The target was the NIF system FeS cluster assembly NifU C-terminal domain-containing protein from Halobacteria.

Target sequence: MEADTSTTSNRASEDVDALLEEVASFLRRNFPQIAMHGGNAAIQDLDPESGEVWIQLSGACGGCGISPMTTQAIQSRLPMEIDDITEVHIHTV

Starting minibinder, the first reference: SRARREKRRRVFRPFEEEVRESIRAGATVEMVRHLADNLVFMVSKISGEYRRKVEAVLRALESGEASPREAGERLLAIIREVLAAN

Here is the predicted structure of the unmutated complex.
Amino acid sequence: MEADTSTTSNRASEDVDALLEEVASFLRRNFPQIAMHGGNAAIQDLDPESGEVWIQLSGACGGCGISPMTTQAIQSRLPMEIDDITEVHIHTV
Amino acid sequence: SRARREKRRRVFRPFEEEVRESIRAGATVEMVRHLADNLVFMVSKISGEYRRKVEAVLRALESGEASPREAGERLLAIIREVLAAN
């Protein structure tokens, strides 16, 4: 099967898994400090119709707070970078 | 389009509030630099003109030509321009 269609891969009808990977890739590229400091970012849910995504951020156990600057940057940058995302909900654990 | 404008409002309105609150709280150089860097990212998706305006604020802040409060007010004005265009 033809696999080289990367320039047109973001089709709304089938592309929830592709959209999840776009969000995951964005977090890895732009916020590597989360993992570098022992934390984690997990996508909890994504609604492709509304473009809403729910992300859980966790820090290291002894310093469980994630900086408000980090959560705000994700919420501001992610919708601007990924056309199909309209709103980001962050839950810190 | 209308959908694009609606998304810009959803993204920029909470950010406007954050900048306003930072100015009221007496934002430091470091906080205003962080806000400006974030705004550069956001407006670069809209136009190079907005990006250049924010970059001018960053330069003024870093040179000491603008205080953190003055720089914050200039960021707020740019955010409001974006919102008004939508």
């Amino acid at each position: 099967m033809e696999a080289d269609t990367s320039t047109t891969s973001n089709r709304a009808s089938e592309d929830v898994d592709a959209l999840l990977e776009e969000v995951a890739s964005f977090l890895r590229r732009n916020f590597p400090q989360i993992a570098m400091h022992g934390g984690n970012a997990a996508i909890q849910d994504l609604d492709p119709e509304s473009g809403e995504v729910w992300i859980q951020l966790s820090g290291a156990c002894g310093g469980c707070g994630i900086s408000p600057m980090t959560t705000q940057a994700i919420q501001s940058r992610l919708p601007m970078e990924i056309d199909d995302i309209t709103e980001v909900h962050i839950h810190t654990v | 389009s209308r959908a694009r404008r609606e998304k810009r409002r959803r993204v920029f309105r909470p950010f406007e509030e954050e900048v306003r609150e930072s100015i009221r709280a007496g934002a430091t150089v470091e906080m205003v630099r962080h806000l400006a860097d974030n705004l550069v990212f956001m407006v670069s998706k809209i136009s190079g003109e907005y990006r250049r305006k924010v970059e001018a604020v960053l330069r003024a802040l870093e040179s000491g030509e603008a205080s953190p409060r003055e720089a914050g007010e200039r960021l707020l004005a740019i955010i409001r321009e974006v919102l008004a265009a939508n």

All structures and binding changes were computed rather than measured, with each outcome reflecting how a variant's predicted interface scored.

F15P with M42E was predicted to diminish binding greatly. In the reference, F15 on the binder's first helix lay against target Q72, and M42 on its second helix covered target S76 and M80. The variant could not be placed on the target with confidence. Proline can distort a helix, and glutamate brings a charge to a largely nonpolar contact, so either substitution could have been responsible.

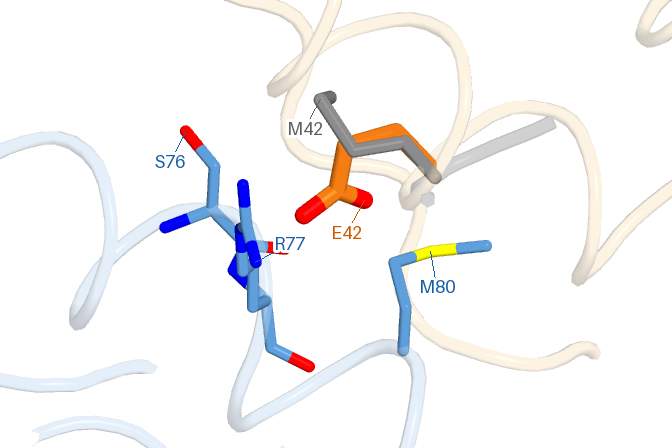
M42E overlaid on the reference pose near target S76, R77 and M80, with the old side chain gray, the new one orange and target residues blue. Each close-up shows one of several predicted models, with close polar atoms joined by dashes; some don't hold up in repeat predictions, and the text doesn't count them.

The pair K7N and K45N was far inferior by the score. K7, on the binder's first helix, had hydrogen-bonded to the backbone of target P79, I82, D83 and I85, where a helix runs into a loop. K45, on the second, had rested on target M80 and formed a salt bridge with E81. No reliable complex emerged, perhaps because asparagine has neither lysine's reach nor its charge.

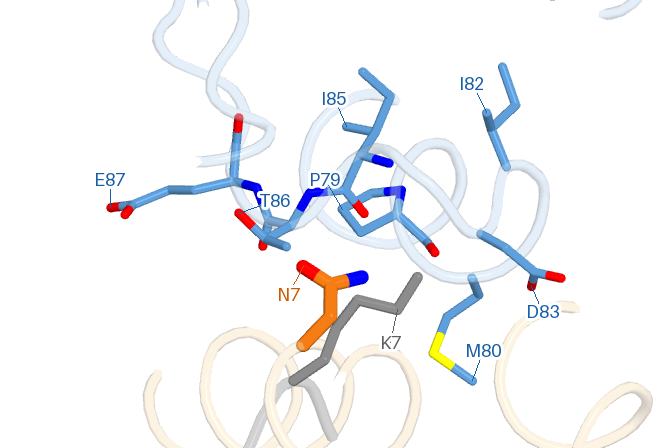
K7N overlaid on the reference pose, with target P79, M80, I82, D83, I85, T86 and E87.

K45D alone was computed to be highly unfavorable. It replaced the binder's partner for target M80 and E81 with a short acidic side chain, and the binding mode became uncertain. A likely reading is that attraction to E81 turned into repulsion, while the hydrocarbon stretch that had lain on M80 was also removed.

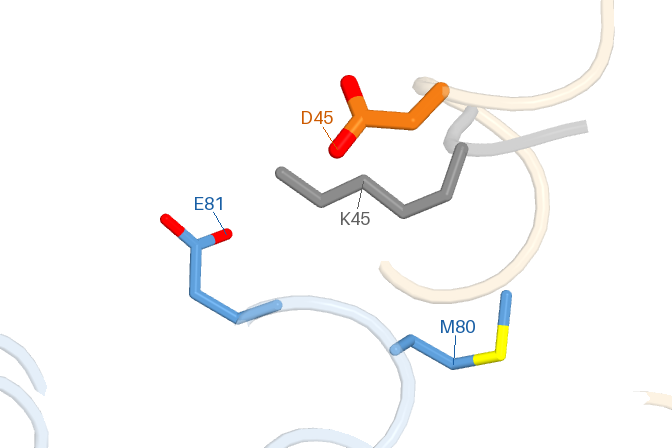
K45D beside target M80 and E81.

Combining K7N with F41W was expected to reduce affinity. Binder N7 still bonded to the backbone of target P79, D83 and I85, but no longer reached I82 or T86. On the second helix, F41 had leaned on target R77 and E81, whereas tryptophan touched R77 and M80, and binder M42 lost its hold on M80. A new salt bridge from binder R4 to target D83 and contact between binder R10 and target T86 did not make up the difference.

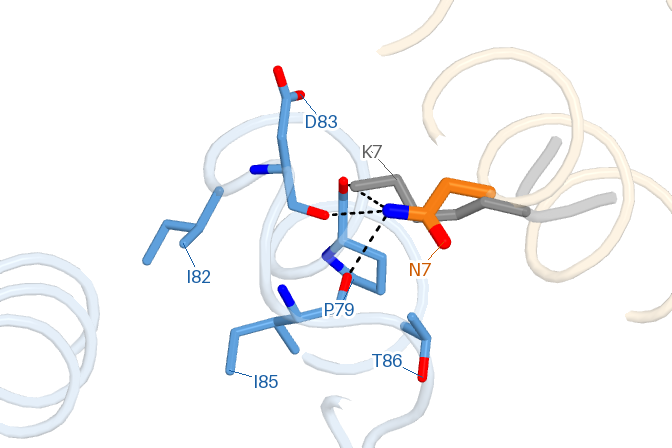
K7N with target P79, I82, D83, I85 and T86.

H34N with I46W left predicted binding essentially unchanged, and the reference was kept. Both positions lie on the binder's second helix. Asparagine touched target M69 as histidine had, while tryptophan gave up isoleucine's contact with target M80 and found no stable partner. Binder M42 and K45 also left M80, but F41 gained target F26 and N30, and K45 bonded to the backbone of target E81. These gains and losses may have cancelled out.

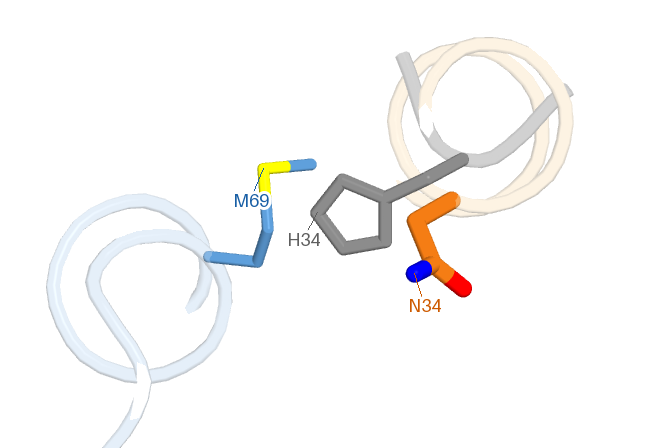
H34N next to target M69.

The variant carrying F41D and K45Y was computed to be strongly unfavorable. The two original side chains had together covered target R77, M80 and E81, and without them no dependable pose was found. Aspartate removed a broad aromatic surface and put an acid near E81, while tyrosine could not supply the salt bridge. Their separate effects were not resolved.

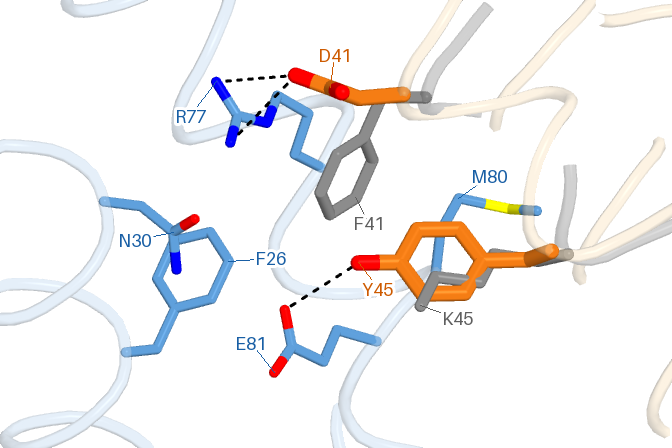
K45Y and F41D among target F26, N30, R77, M80 and E81.

R4V with R10K was predicted to boost binding, and this variant became the reference. Both substitutions lie on the binder's first helix. Position 4 had no lasting target contact with either side chain. R10 had only grazed target T86 and E87, whereas lysine settled against E87, a strand residue, and formed a salt bridge with it. That closer contact is a plausible source of the gain, although an indirect contribution from R4V cannot be excluded.

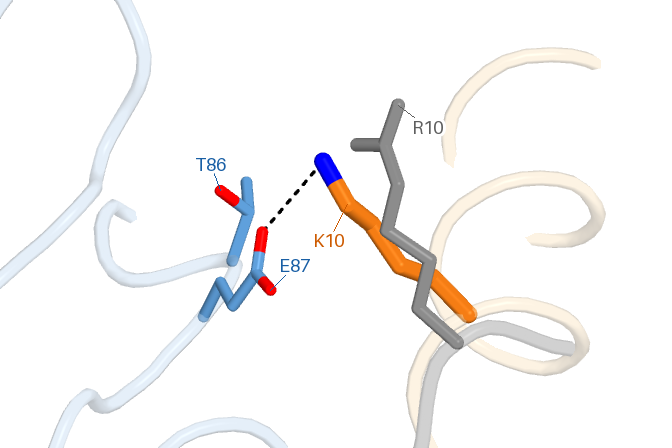
R10K near target T86 and E87.

M31I with K45F was far inferior to the new reference by the score. On the binder's second helix, M31 had touched target M69, and K45 had engaged target M80 and E81. The variant's placement was too uncertain to read contacts from. Phenylalanine offers nonpolar surface but no charge for E81, in line with the earlier losses at position 45, though M31I was never tested alone.

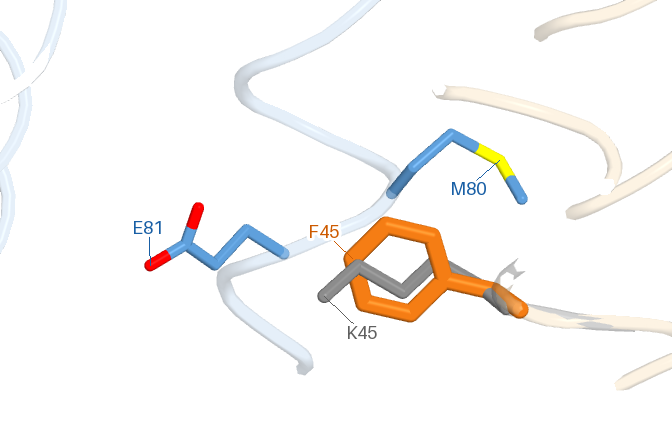
K45F alongside target M80 and E81.

Together, L35F and N38K were expected to reduce affinity sharply. In the middle of the binder's second helix, L35 had just brushed target Q72, while N38 had sat against target A73 and hydrogen-bonded to R77. No convincing complex was modelled. Lysine would bring a positive charge close to that arginine, and the larger ring at position 35 may have crowded the same stretch of target helix.

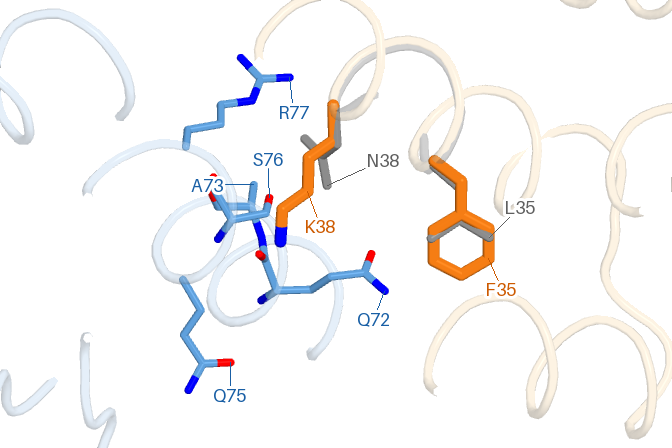
N38K and L35F overlaid on the reference pose, with target Q72, A73, Q75, S76 and R77.

The single substitution K7R was predicted to diminish binding substantially. Of lysine's backbone partners on the target, P79, I82, D83 and I85, arginine kept only D83, and it lay against T86. Elsewhere, binder F41 lost target E81 and binder E30 picked up target M69. Positive charge alone was evidently insufficient. Lysine's compact ammonium group probably fits among the backbone carbonyls at this helix end in a way that a broad, flat guanidinium group cannot.

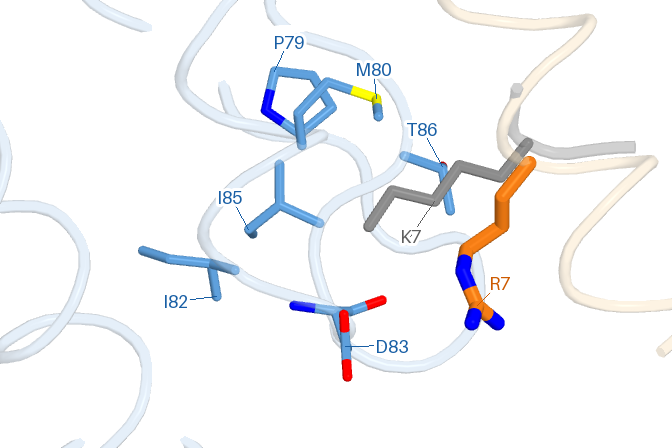
K7R amid target P79, M80, I82, D83, I85 and T86.

E18Y was computed to be favorable and was carried forward. Glutamate, on the binder's first helix, had both touched and hydrogen-bonded to target Q72. Tyrosine kept the contact without the bond, and binder N38 gained a hydrogen bond to target S76. An aromatic face may suit Q72 better than a carboxylate, which is costly to withdraw from water.

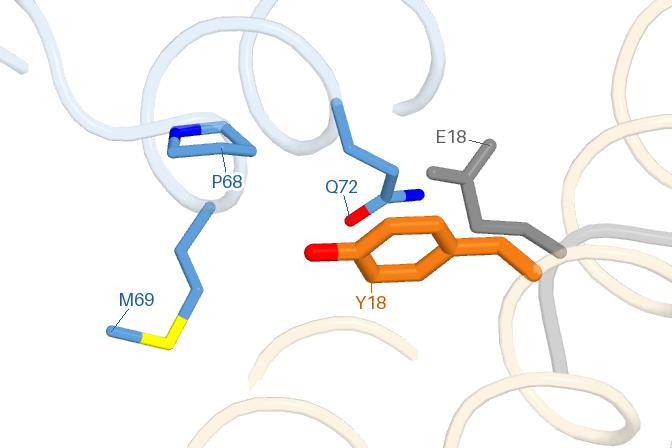
E18Y with target P68, M69 and Q72.

Introducing K10N and V11F was expected to reduce affinity by a wide margin. Binder K10 had paired with target E87, and its neighbor V11 had nestled among target S76, P79 and M80. The variant had no well-defined pose. Phenylalanine may be too large for the space valine filled, and asparagine removed both length and charge opposite E87, so the loss could not be assigned to one of them.

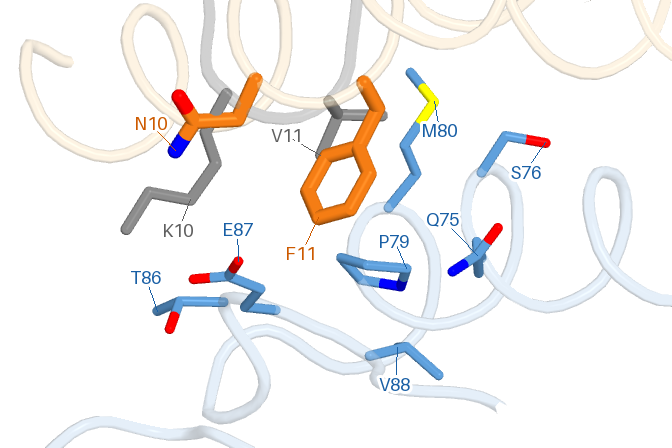
V11F and K10N facing target Q75, S76, P79, M80, T86, E87 and V88.

V11M with F12D was also much inferior by the score. These adjacent first-helix residues had both contacted target M80, with valine reaching S76 and P79 as well. No trustworthy arrangement was obtained for the variant. Aspartate is a poor partner for a methionine side chain, and the longer residue at position 11 might have held the helices apart.

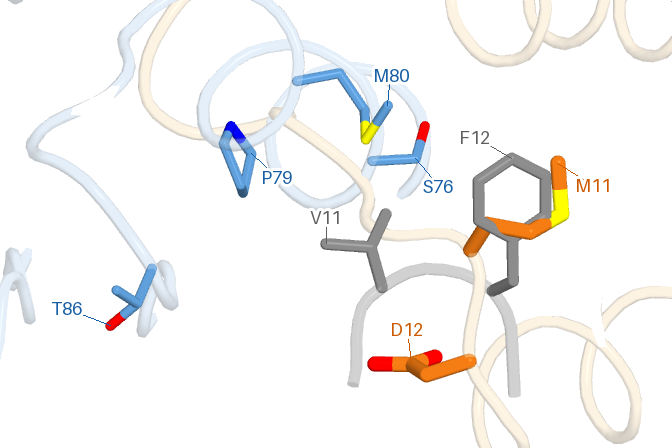
V11M and F12D overlaid on the reference pose, with target S76, P79, M80 and T86.

F12A combined with F41L was predicted to diminish binding severely. In the reference, binder F12 met target M80, and binder F41 spanned target R77 and E81. Both replacements remained nonpolar, yet the binder could no longer be positioned reliably. This suggests that size or ring shape mattered at one or both sites, beyond simple hydrophobicity.

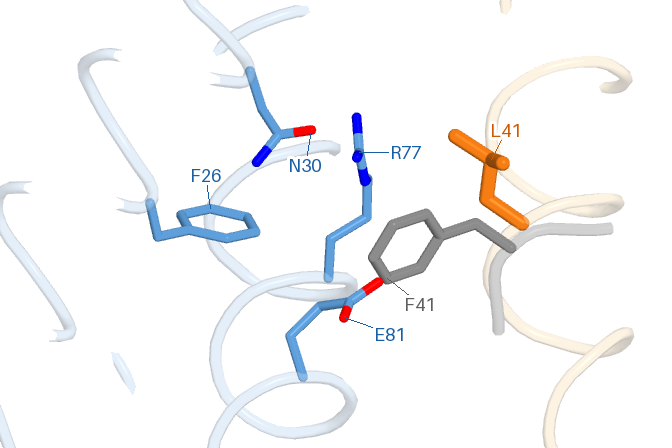
F41L near target F26, N30, R77 and E81.

The substitutions N38Q and F41Y were computed to be very unfavorable. Glutamine stayed against target A73 but lost the hydrogen bonds that asparagine had made to Q72, S76 and R77. Tyrosine remained on target R77 and hydrogen-bonded to E81 instead of packing against it. Binder F15 also parted from target Q72, and binder H34 lost a bond to the backbone of target M69. The extra length at position 38 may have upset a close fit, although the added hydroxyl at 41 could share the blame.

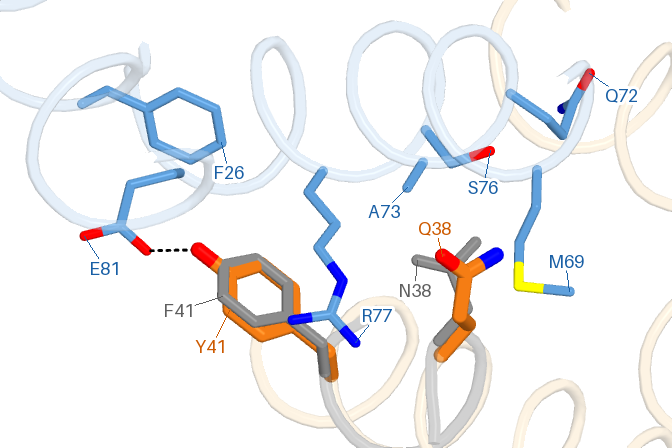
N38Q and F41Y with target F26, M69, Q72, A73, S76, R77 and E81.

K10R made no appreciable difference to the score, so lysine stayed. Arginine still lay against target E87, though without the salt bridge. Because this restored the starting residue at little or no predicted cost, that bridge alone seems unlikely to explain the earlier gain from R4V with R10K.

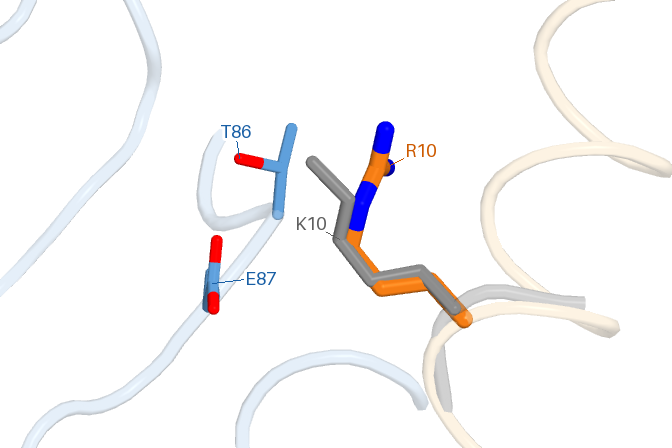
K10R beside target T86 and E87.

With K7Q, the binder was far inferior to the reference by the score. Glutamine bonded only to the backbone of target P79, leaving I82, D83 and I85, and binder K10 lost its packing against target E87. As with asparagine and arginine, a side chain able to donate hydrogen bonds reproduced only part of lysine's network.

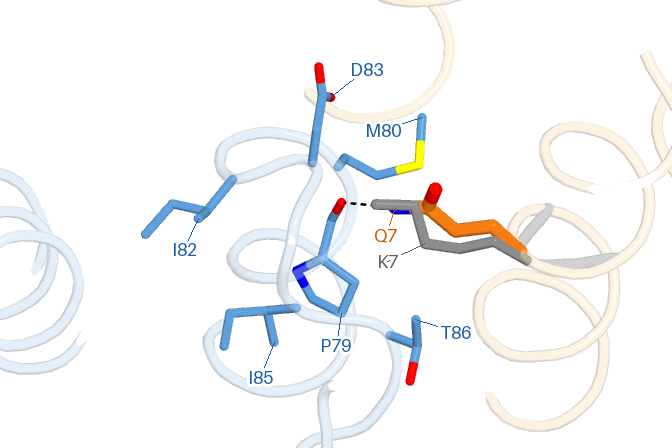
K7Q among target P79, M80, I82, D83, I85 and T86.

K7M paired with K45R was expected to reduce affinity greatly. Methionine resembles lysine in length but lacks its ammonium group, and it merely skimmed target P79 and T86. Arginine at binder position 45 preserved the contact with target M80 and the salt bridge to E81. Binder M31 and M42 lost target M69 and M80, respectively. The missing backbone bonds make K7M the likelier cause, but K45R was not examined separately.

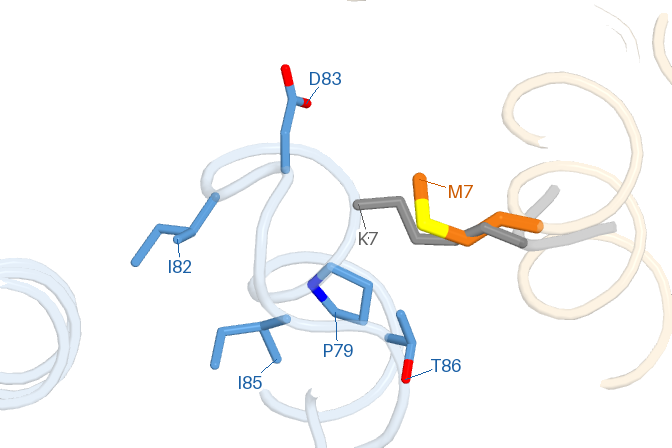
K7M next to target P79, I82, D83, I85 and T86.

Y18F with N38D was predicted to boost binding, and both substitutions were kept. Where tyrosine had touched only target Q72, phenylalanine also reached the nonpolar P68 and M69. Aspartate stayed against target A73 and exchanged asparagine's hydrogen bonds to Q72, S76 and R77 for a salt bridge with R77. Binder L35 gained contact with target M69, while binder H34 lost its bond to that residue's backbone. Broader nonpolar packing and a complementary charge on a side chain of similar size could each have helped.

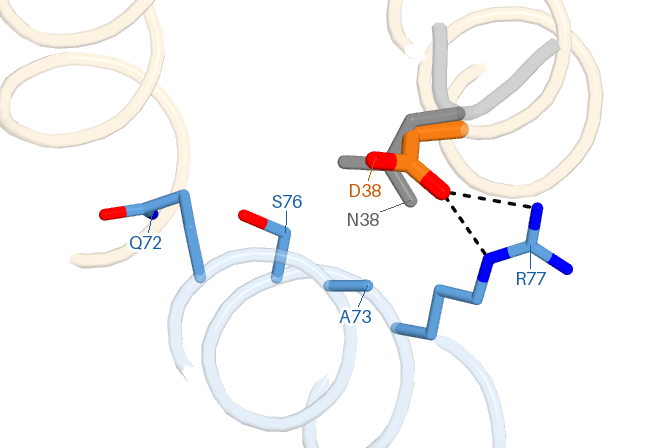
N38D with target Q72, A73, S76 and R77.

This last variant was the best overall. It carried R4V, R10K, E18F and N38D relative to the starting minibinder, was far superior to it by the score, and had a confidently modelled interface.

Final sequence: SRAVREKRRKVFRPFEEFVRESIRAGATVEMVRHLADDLVFMVSKISGEYRRKVEAVLRALESGEASPREAGERLLAIIREVLAAN

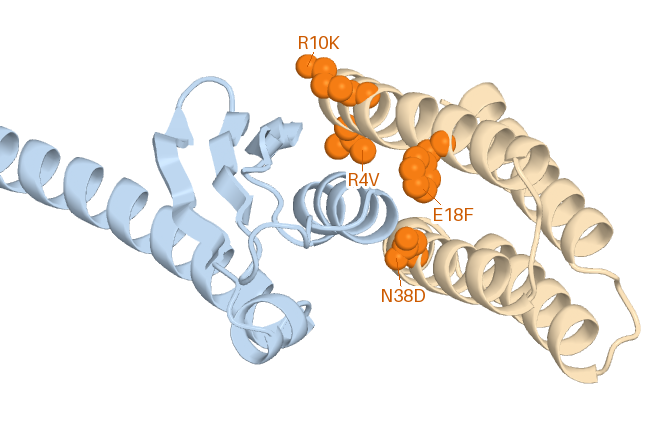
The whole final complex, with the target pale blue, the binder pale orange and the side chains that differ from the start shown as orange spheres.

The predictions favored a binder that laid two helices along the target's P68 to E81 stretch and held the following loop with a lysine. The clearest preference was for binder K7, bonded to the backbone of target P79, I82, D83 and I85. Arginine and glutamine were each poor replacements, and variants containing asparagine or methionine there also fell behind. Binder position 45 was best served by a long, positive side chain opposite target E81. Around target M80, the preferred designs kept a small nonpolar V11, an aromatic F12 and a nonpolar M42, with F41 spread over target R77 and E81 and F15 left intact.

The best variant added phenylalanine at binder position 18 against target P68, M69 and Q72, together with a short acidic residue at 38 facing target R77. With valine at binder position 4, either lysine or arginine served at 10 beside target E87, and positions 34 and 46 tolerated a joint change. The predictions argued most directly against replacing K7 or putting an acid at 45. On the weaker evidence of paired substitutions, they also disfavored acids at 12, 41 or 42, extra bulk at 11, longer side chains at 38, proline at 15, and trimming the rings at 12 and 41.